An arginine on a loop of the target, a DUF6968 domain-containing protein from Nocardia, marks one end of the binding site. From there the surface runs across exposed strands to a helix rich in alanine, with the target's N-terminal segment along one side.

The target sequence: MTEPLIDFKRDVGPFGDPVATRELTSEVHGGPVIVAVGKPRPHPSLERTWFCPWRIEGIEDQPISGSPGVGIDGWQALDAAMEIAGAALQGSGHPVNFHGGPPGIRGMSSD

The starting design, a helical minibinder of 66 residues: DYEELLEEAEEIAKDGEIDEETYDKFLYIFNKLLAVAAEKGILEKTEGKFERLFYIARRKYEDYQQ

Predicted starting complex, target first:
């Protein structure tokens, strides 16, 4: 039986230490909602294929995560991860603010 | 818009040849598809489909590079 060449959970690996975070305030519970991206990493065997993990803490009991940002290099993967994380936060419907103002996260609509 | 992005990504992956420019275009569309799926809350449900779609495109790109 042949293992798949692409398996996001396997190939991304553990989140590790975040490369960047933004701490937002929940308008529901008043505490922190933390959006983070991890280190972009190359696929172990495929050239020009990079993955960048993301996660959101503070909305559910477990962090929200999912399919990584994907890129030909780490820059593209990171950029995509930030957008996907923002879209996930938007889709959660959980209202947040950044110091009382807009969240300022890529992938979220300000309108 | 999800359906349009998915259809576009699938069309590119089904195309006969994926050169550098087409692979770059595919990745752009693919990341938009992931973002829309995340916004709709279906990313976990659709992860397997997205993995296979990426694999198909990647294989064609590798064939181009031979």
């Amino acid at each position: 039986m042949t293992e798949p060449l692409i398996d996001f959970k396997r190939d991304v690996g553990p989140f590790g230490d975040p490369v960047a975070t933004r701490e937002l305030t929940s308008e529901v519970h008043g505490g922190p909602v933390i959006v983070a991206v991890g280190k972009p990493r190359p696929h172990p065997s495929l050239e020009r294929t990079w993955f960048c993990p993301w996660r959101i803490e503070g909305i559910e009991d477990q962090p929200i995560s999912g399919s990584p940002g994907v890129g030909i290099d780490g820059w593209q993967a990171l950029d995509a991860a930030m957008e996907i994380a923002g879209a996930a936060l938007q889709g959660s419907g959980h209202p947040v603010n950044f110091h009382g103002g807009p969240p300022g996260i890529r992938g979220m609509s300000s309108d | 818009d999800y359906e349009e992005l998915l259809e576009e990504a699938e069309e590119i992956a089904k195309d006969g040849e994926i050169d550098e420019e087409t692979y770059d275009k595919f990745l752009y569309i693919f990341n938009k598809l992931l973002a829309v799926a995340a916004e709709k809350g279906i990313l976990e449900k659709t992860e397997g489909k997205f993995e296979r779609l990426f694999y198909i495109a990647r294989r064609k790109y590798e064939d181009y590079q031979q």

All structures here are computed, and whether a mutation helps or hurts binding is a prediction that no experiment has checked.

At the start, binder helix 2 lies across target V70 and I72 and continues along the target helix from A80 to A88. Binder helix 3 meets target L5 to F8 and the loop bearing that arginine, R48. Each step mutates the parent sequence, meaning the best design so far, and is compared with it.

## Step 1: Positions 31 and 38

N31Y+A38F reduces predicted binding and is dropped. In the parent sequence, binder N31 hydrogen-bonds to the backbone of target V70 and touches A80, while binder A38 sits against target A87 and A88. The variant cannot be placed reliably on the target. Aromatic rings may be too bulky where the chains come this close, but neither mutation can be blamed alone.

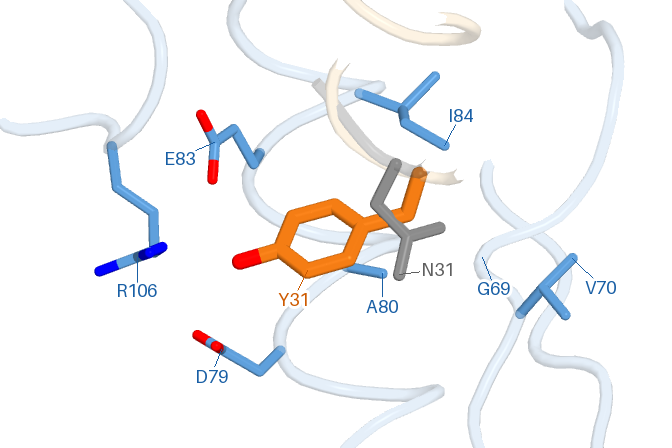
N31Y, with the old side chain gray, the new one orange, and target residues including V70, A80 and I84 blue. Here and below, any dashes link polar atoms that lie close in one sampled model; the text goes by what most predictions agree on, which may be fewer bonds.

## Step 2: Positions 38 and 65

The predicted effect of A38W+Q65E is negative, so the starting design stays. The tryptophan keeps alanine's contacts and reaches further, to target residues including W54, I64 and I84. Binder E65 brings an acid near target E47, where glutamine had no lasting contact. Crowding or charge repulsion could outweigh the added contact surface.

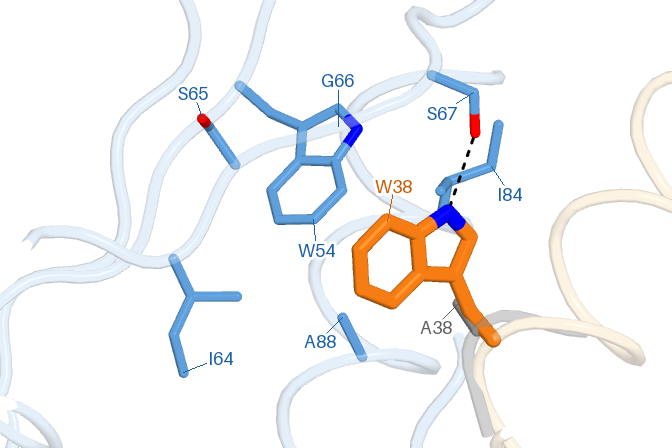
A38W among target W54, I64, S65, G66, I84 and A88.

## Step 3: Positions 39 and 62

E39R+E62Q greatly improves predicted binding and becomes the parent sequence. Binder E39 only rested against target A87. Arginine keeps that contact, lies along target Q90, and hydrogen-bonds to Q90 and the backbone of G107. Binder residue 62 grazes target L46 either way. Elsewhere, binder Y23 gains a hydrogen bond to the target R48 backbone and a contact with I72.

Position 39 is the likelier source of the gain, although it is not tested alone. A longer side chain, hydrogen-bond donors and the removal of an acid could all contribute.

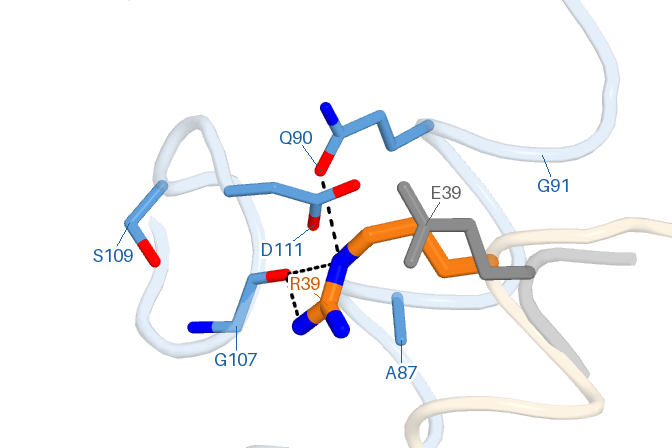
E39R with target A87, Q90, G91 and G107.

## Step 4: Positions 20 and 34

With E20D+L34I, predicted binding is unchanged, and the pair is not kept. The shorter aspartate gives up binder E20's salt bridge to target R48, while isoleucine covers target S67 and I84 as leucine did. That salt bridge seems to be worth little, as is common for ion pairs open to water.

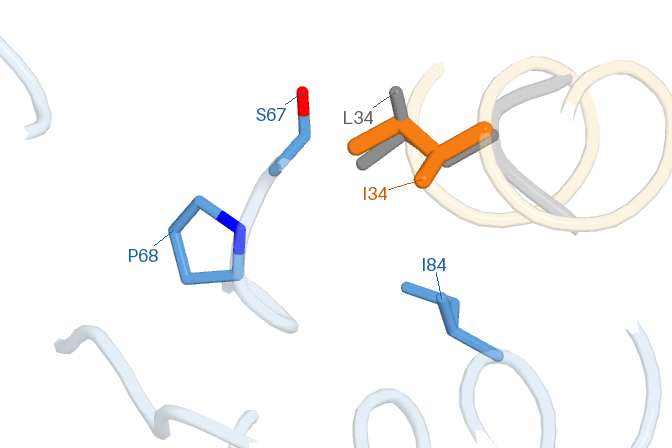
L34I beside target S67, P68 and I84.

## Step 5: Positions 35 and 39

A35R+R39L is far inferior by the score and is discarded. Leucine still touches target A87 and Q90 but cannot make arginine's hydrogen bonds. The new binder R35 stays against target E83 and takes over the bond to the G107 backbone, yet binder F30 and N31 lose packing against target V70. A long side chain replacing alanine may disturb the seating of helix 2, though the loss of binder R39 could also matter.

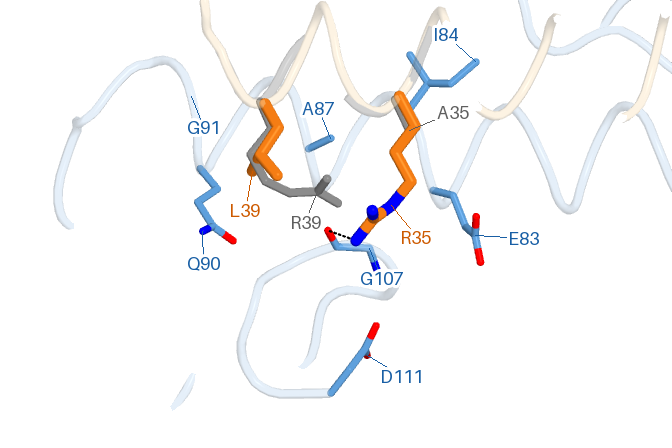
A35R+R39L with target E83, I84, A87, Q90 and G107.

## Step 6: Positions 41 and 61

G41M+Y61E sharply reduces predicted binding, and the parent sequence stands. Binder G41 lies in a loop and just brushes target G91, while binder Y61 hydrogen-bonds to target R48. No dependable bound arrangement emerges for the variant, so contacts cannot settle the cause. The loop may need glycine's flexibility, or glutamate may be a poor substitute for tyrosine despite the positive charge nearby.

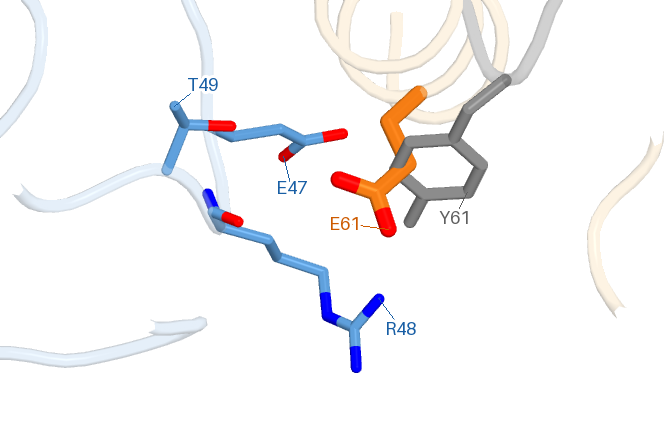
Y61E, with the variant laid onto the earlier design's pose, near target E47, R48 and T49.

## Step 7: Positions 58 and 61

R58K+Y61R has a strongly negative predicted effect and is not carried forward. Binder R58 touched target I6 and L46 and hydrogen-bonded to target T49 and the E47 backbone; lysine retains only L46. Binder R61 loses tyrosine's bond to target R48 and finds no stable partner. Placing a positive charge by that arginine is a plausible cost, and Y61 has now been replaced in two poor variants, though never alone.

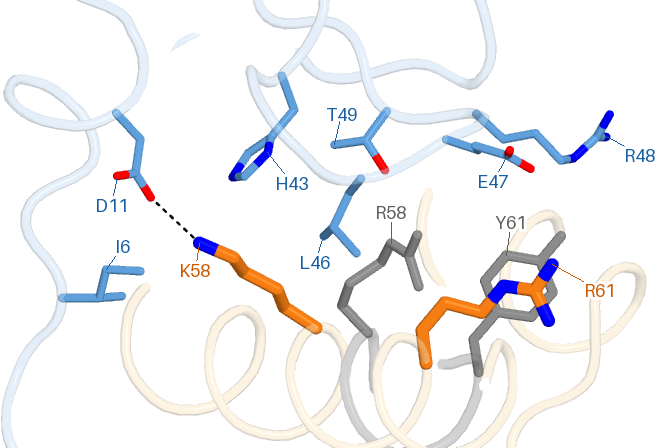
R58K+Y61R with target I6, L46, E47, R48 and T49.

## Step 8: Positions 30 and 39

F30L+R39F leaves predicted binding about where it was, and the parent sequence is retained. Binder L30 keeps target V70 but no longer reaches F8. Binder F39 trades arginine's hydrogen bonds for a ring lying against target A87, Q90 and G91. Those bonds therefore look replaceable, perhaps because a broad side chain covering this end of the target helix serves equally well.

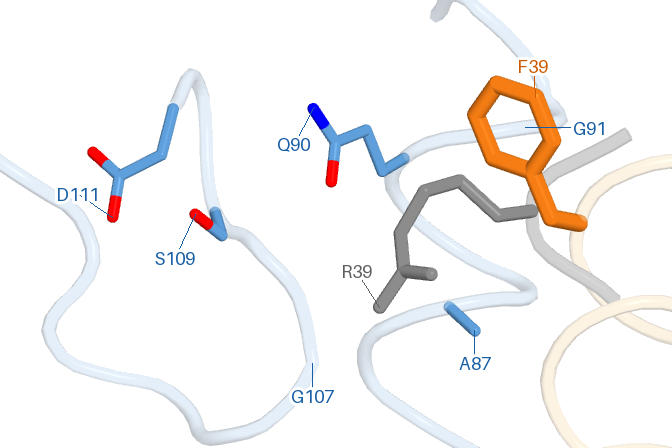
R39F with target A87, Q90, G91 and G107.

## Step 9: Positions 27 and 58

Predicted binding is essentially unchanged by L27A+R58A, which is not adopted. Binder L27 lay against target G71 and I72, whereas alanine only skims I72 and Q76. Binder A58 keeps target L46 but loses arginine's hydrogen bonds, and the bond from binder Y23 to the target R48 backbone also goes. The contacts do not explain why so much can be spared, although binder F54 gains packing against target V70. The result shifts suspicion in step 7 toward Y61R.

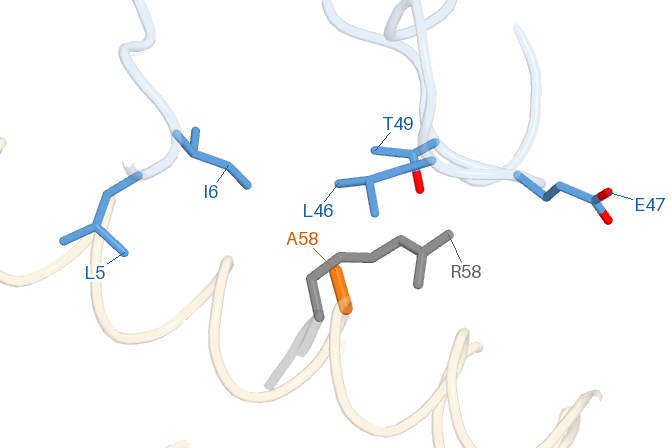
R58A near target L5, I6, L46, E47 and T49.

## Step 10: Positions 24 and 55

D24Y+Y55S is far superior by the score, and both mutations enter the parent sequence. Binder residue 24 exchanges a salt bridge with target R48 for ring contacts with I72 and Q76. At binder position 55, tyrosine leaned on target L5 and I6; serine touches P4 and L5 and hydrogen-bonds to the backbone of L5 and I6.

Both changes make chemical sense. The new ring covers a nonpolar side chain, and the small hydroxyl suits a loop with backbone groups available. Their shares of the gain cannot be separated.

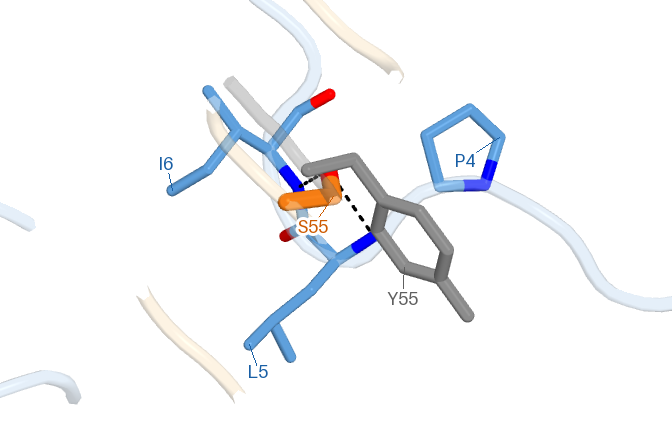
Y55S beside target P4, L5 and I6.

## Step 11: Positions 21 and 47

The predicted effect of E21A+E47R is neutral, so neither is kept. Binder residue 21 makes no lasting target contact in either form. Binder E47 touched target F8 and formed a salt bridge with K9, while arginine lies against K9 despite their like charges. Tolerance of a charge reversal suggests that this ion pair contributes little.

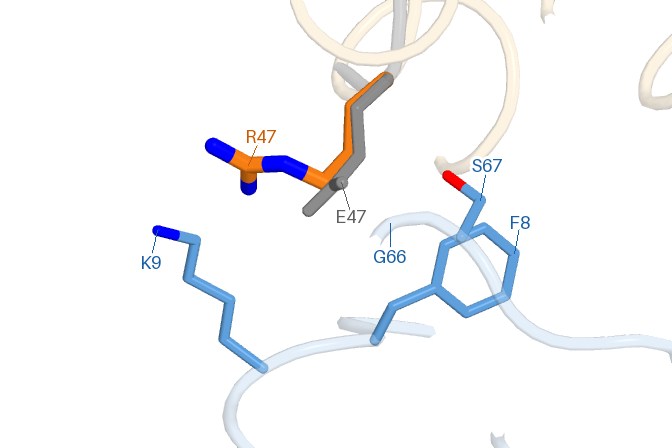
Binder E47R with target F8, K9, G66 and S67.

## Step 12: Positions 47 and 54

E47D+F54G greatly reduces predicted binding and is dropped. Binder F54 sat in a hydrophobic cluster of target I6, F8, F51 and V70, and glycine leaves only a faint touch on I6. Binder D47 loses target F8 and K9. Since position 47 has just tolerated a charge reversal, the missing ring is the likelier cause, and glycine may also destabilize helix 3.

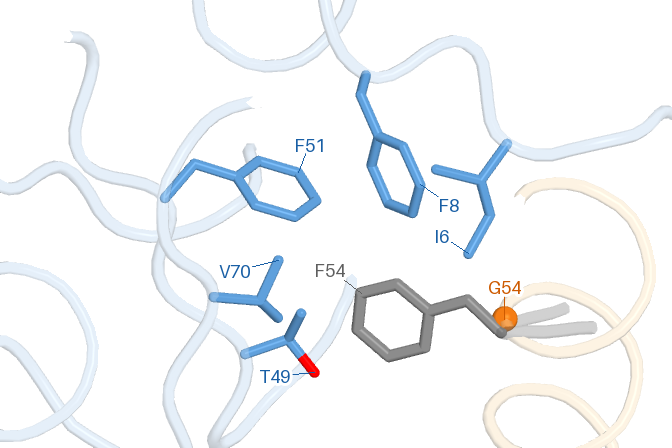
F54G among target I6, F8, T49, F51 and V70.

## Step 13: Positions 23 and 30

For Y23S+F30Y the predicted effect is strongly negative, and the parent sequence stays. Binder Y23 lay against target R48 and I72 while hydrogen-bonding to T49 and the R48 backbone. Serine has a hydroxyl too, but apparently lacks the reach, and keeps none of this. Binder Y30 holds target V70 and loses F8. That same loss was tolerated in step 8, which points toward Y23S, although the added hydroxyl at position 30 may carry its own cost.

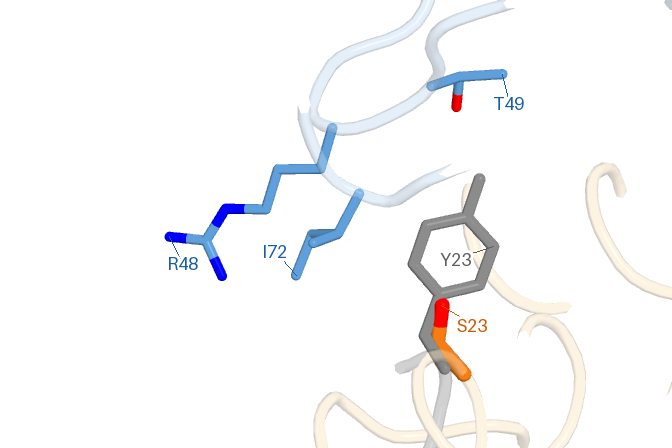
Y23S with target R48, T49 and I72.

## Step 14: Positions 34 and 63

L34I+D63A is level with the parent sequence by the score and is set aside. Isoleucine again meets target S67 and I84, and binder residue 63 stays off the interface. Binder S55 loses its contacts with target P4 and L5, including the hydrogen bond to L5, so not all of the serine's interactions appear necessary.

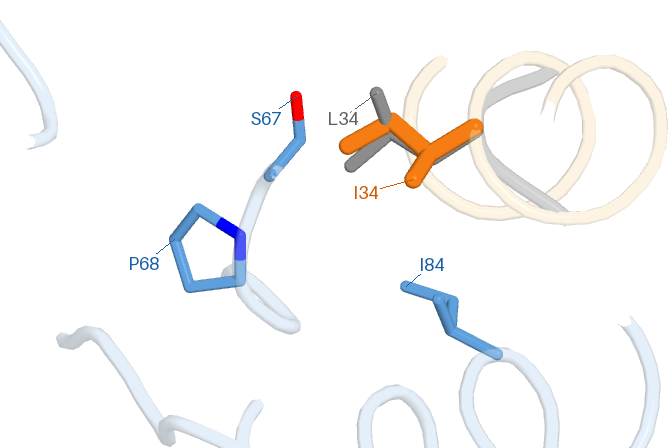
L34I with target S67, P68 and I84.

## Step 15: Positions 30 and 32

Predicted binding is reduced by F30Y+K32Q, and the pair is discarded. Binder Y30 again keeps target V70 without F8. Glutamine gives up binder K32's salt bridge and scarcely reaches target E83, while binder A35 loses target E83 and I84. Either mutation could be responsible, but a second setback involving Y30 suggests that a hydroxyl is unwelcome on this nonpolar patch.

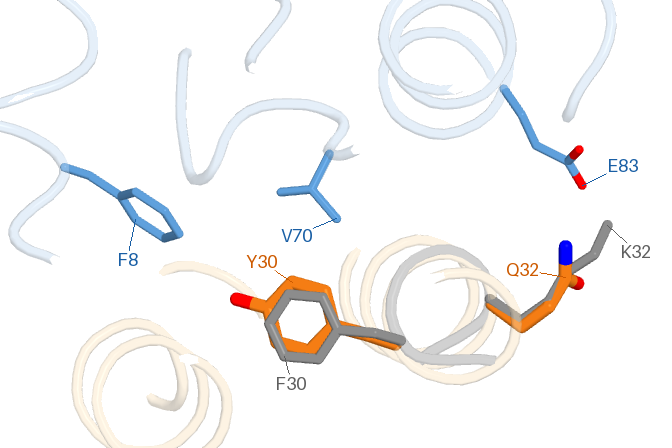
F30Y+K32Q with target F8, V70 and E83.

## Step 16: Positions 32 and 47

K32L+E47D is inferior by the score and is not retained. Neither new side chain holds a target contact, so the salt bridges from binder K32 to target E83 and from binder E47 to target K9 disappear together. Modest losses may add up here, and aspartate is also less favorable in a helix than glutamate.

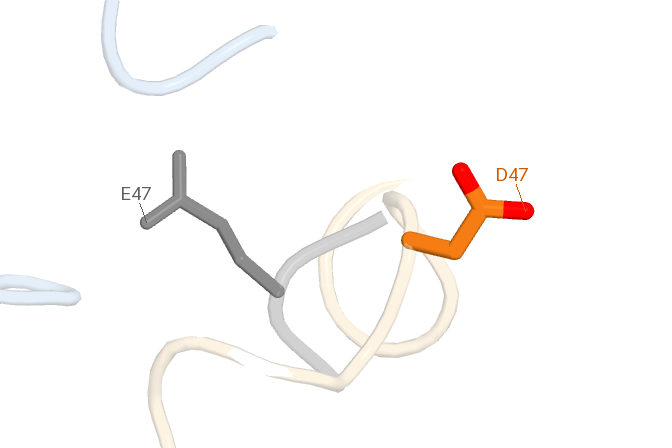
Binder E47D, with the old binder laid onto the new pose and no target residue near enough to draw.

## Step 17: Positions 28 and 30

Y28I+F30I makes no appreciable difference to predicted binding, and the parent sequence remains. Binder residue 28 only grazes target Q76 before and after. Binder I30 keeps target V70 and loses F8, as leucine did, consistent with a position that needs nonpolar character more than a ring. The salt bridge from binder K32 to target E83 also lapses, so its loss alone probably does not explain steps 15 and 16.

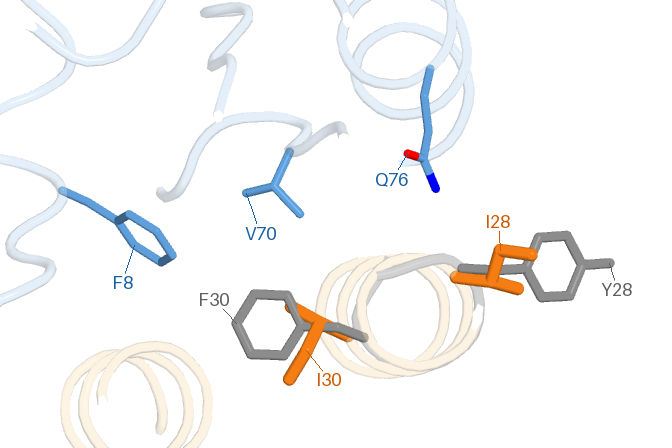
Y28I+F30I with target F8, V70 and Q76.

## Step 18: Positions 35 and 58

A35S+R58P brings a large reduction in predicted binding and is dropped. Binder A35 fitted against target E83 and I84, which serine touches only lightly. Binder P58 keeps target L46 and loses arginine's hydrogen bonds. Alanine did the same without penalty in step 9, so the likelier explanations are proline distorting helix 3, a polar serine loosening helix 2, or both.

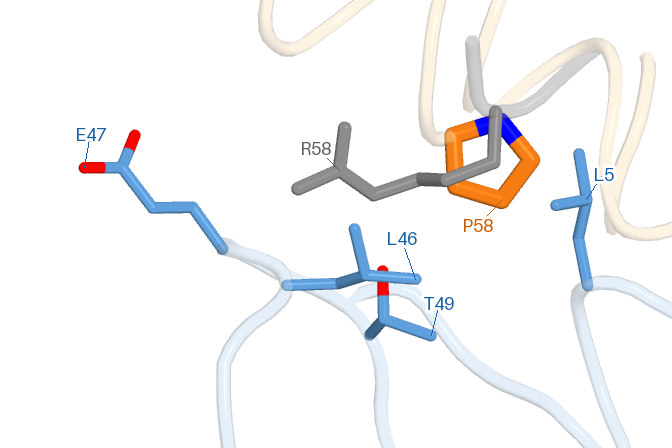
R58P near target L5, L46, E47 and T49.

## The resulting design

The best design is that of step 10, carrying D24Y+E39R+Y55S+E62Q, and its predicted binding is greatly improved over the start.

Its sequence: DYEELLEEAEEIAKDGEIDEETYYKFLYIFNKLLAVAARKGILEKTEGKFERLFSIARRKYQDYQQ

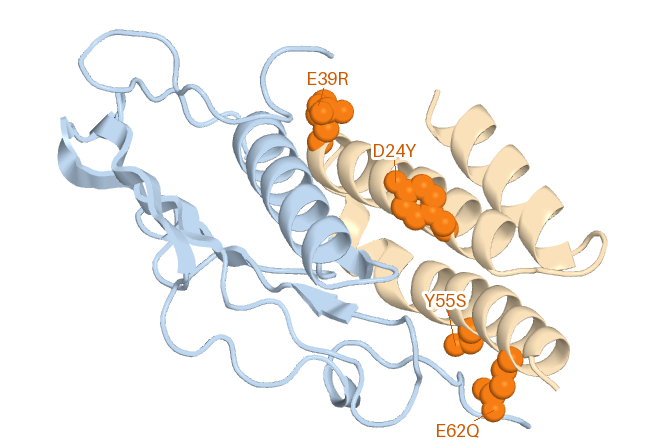
The whole final complex, with the target pale blue, the binder pale orange, and the side chains changed from the start as orange spheres.

## What this target wants

The predictions favor a nonpolar center over target V70. Binder F54 fills the cluster of target I6, F8, F51 and V70, binder position 30 accepts phenylalanine, leucine or isoleucine, and position 34 takes leucine or isoleucine against target I84. Beside these, the favored designs keep binder N31 bonded to the target V70 backbone, with alanines at binder positions 35 and 38 facing the target helix.

Around that center, the predictions favor tyrosines at binder positions 23, 24 and 61 to engage target R48, I72 and Q76. They also favor serine at binder position 55 against the target's N-terminal backbone, and a large side chain, arginine or phenylalanine, at position 39 over target A87 and Q90. Individual salt bridges and the side chains of binder L27 and R58 appear more dispensable.

Because mutations came in pairs, these assignments are inferences. On that basis, the predictions argue against bulk at binder positions 31, 35 and 38, tyrosine at 30, aspartate at 47, a charged residue at 61, removal of the rings at 23 and 54, and proline within helix 3.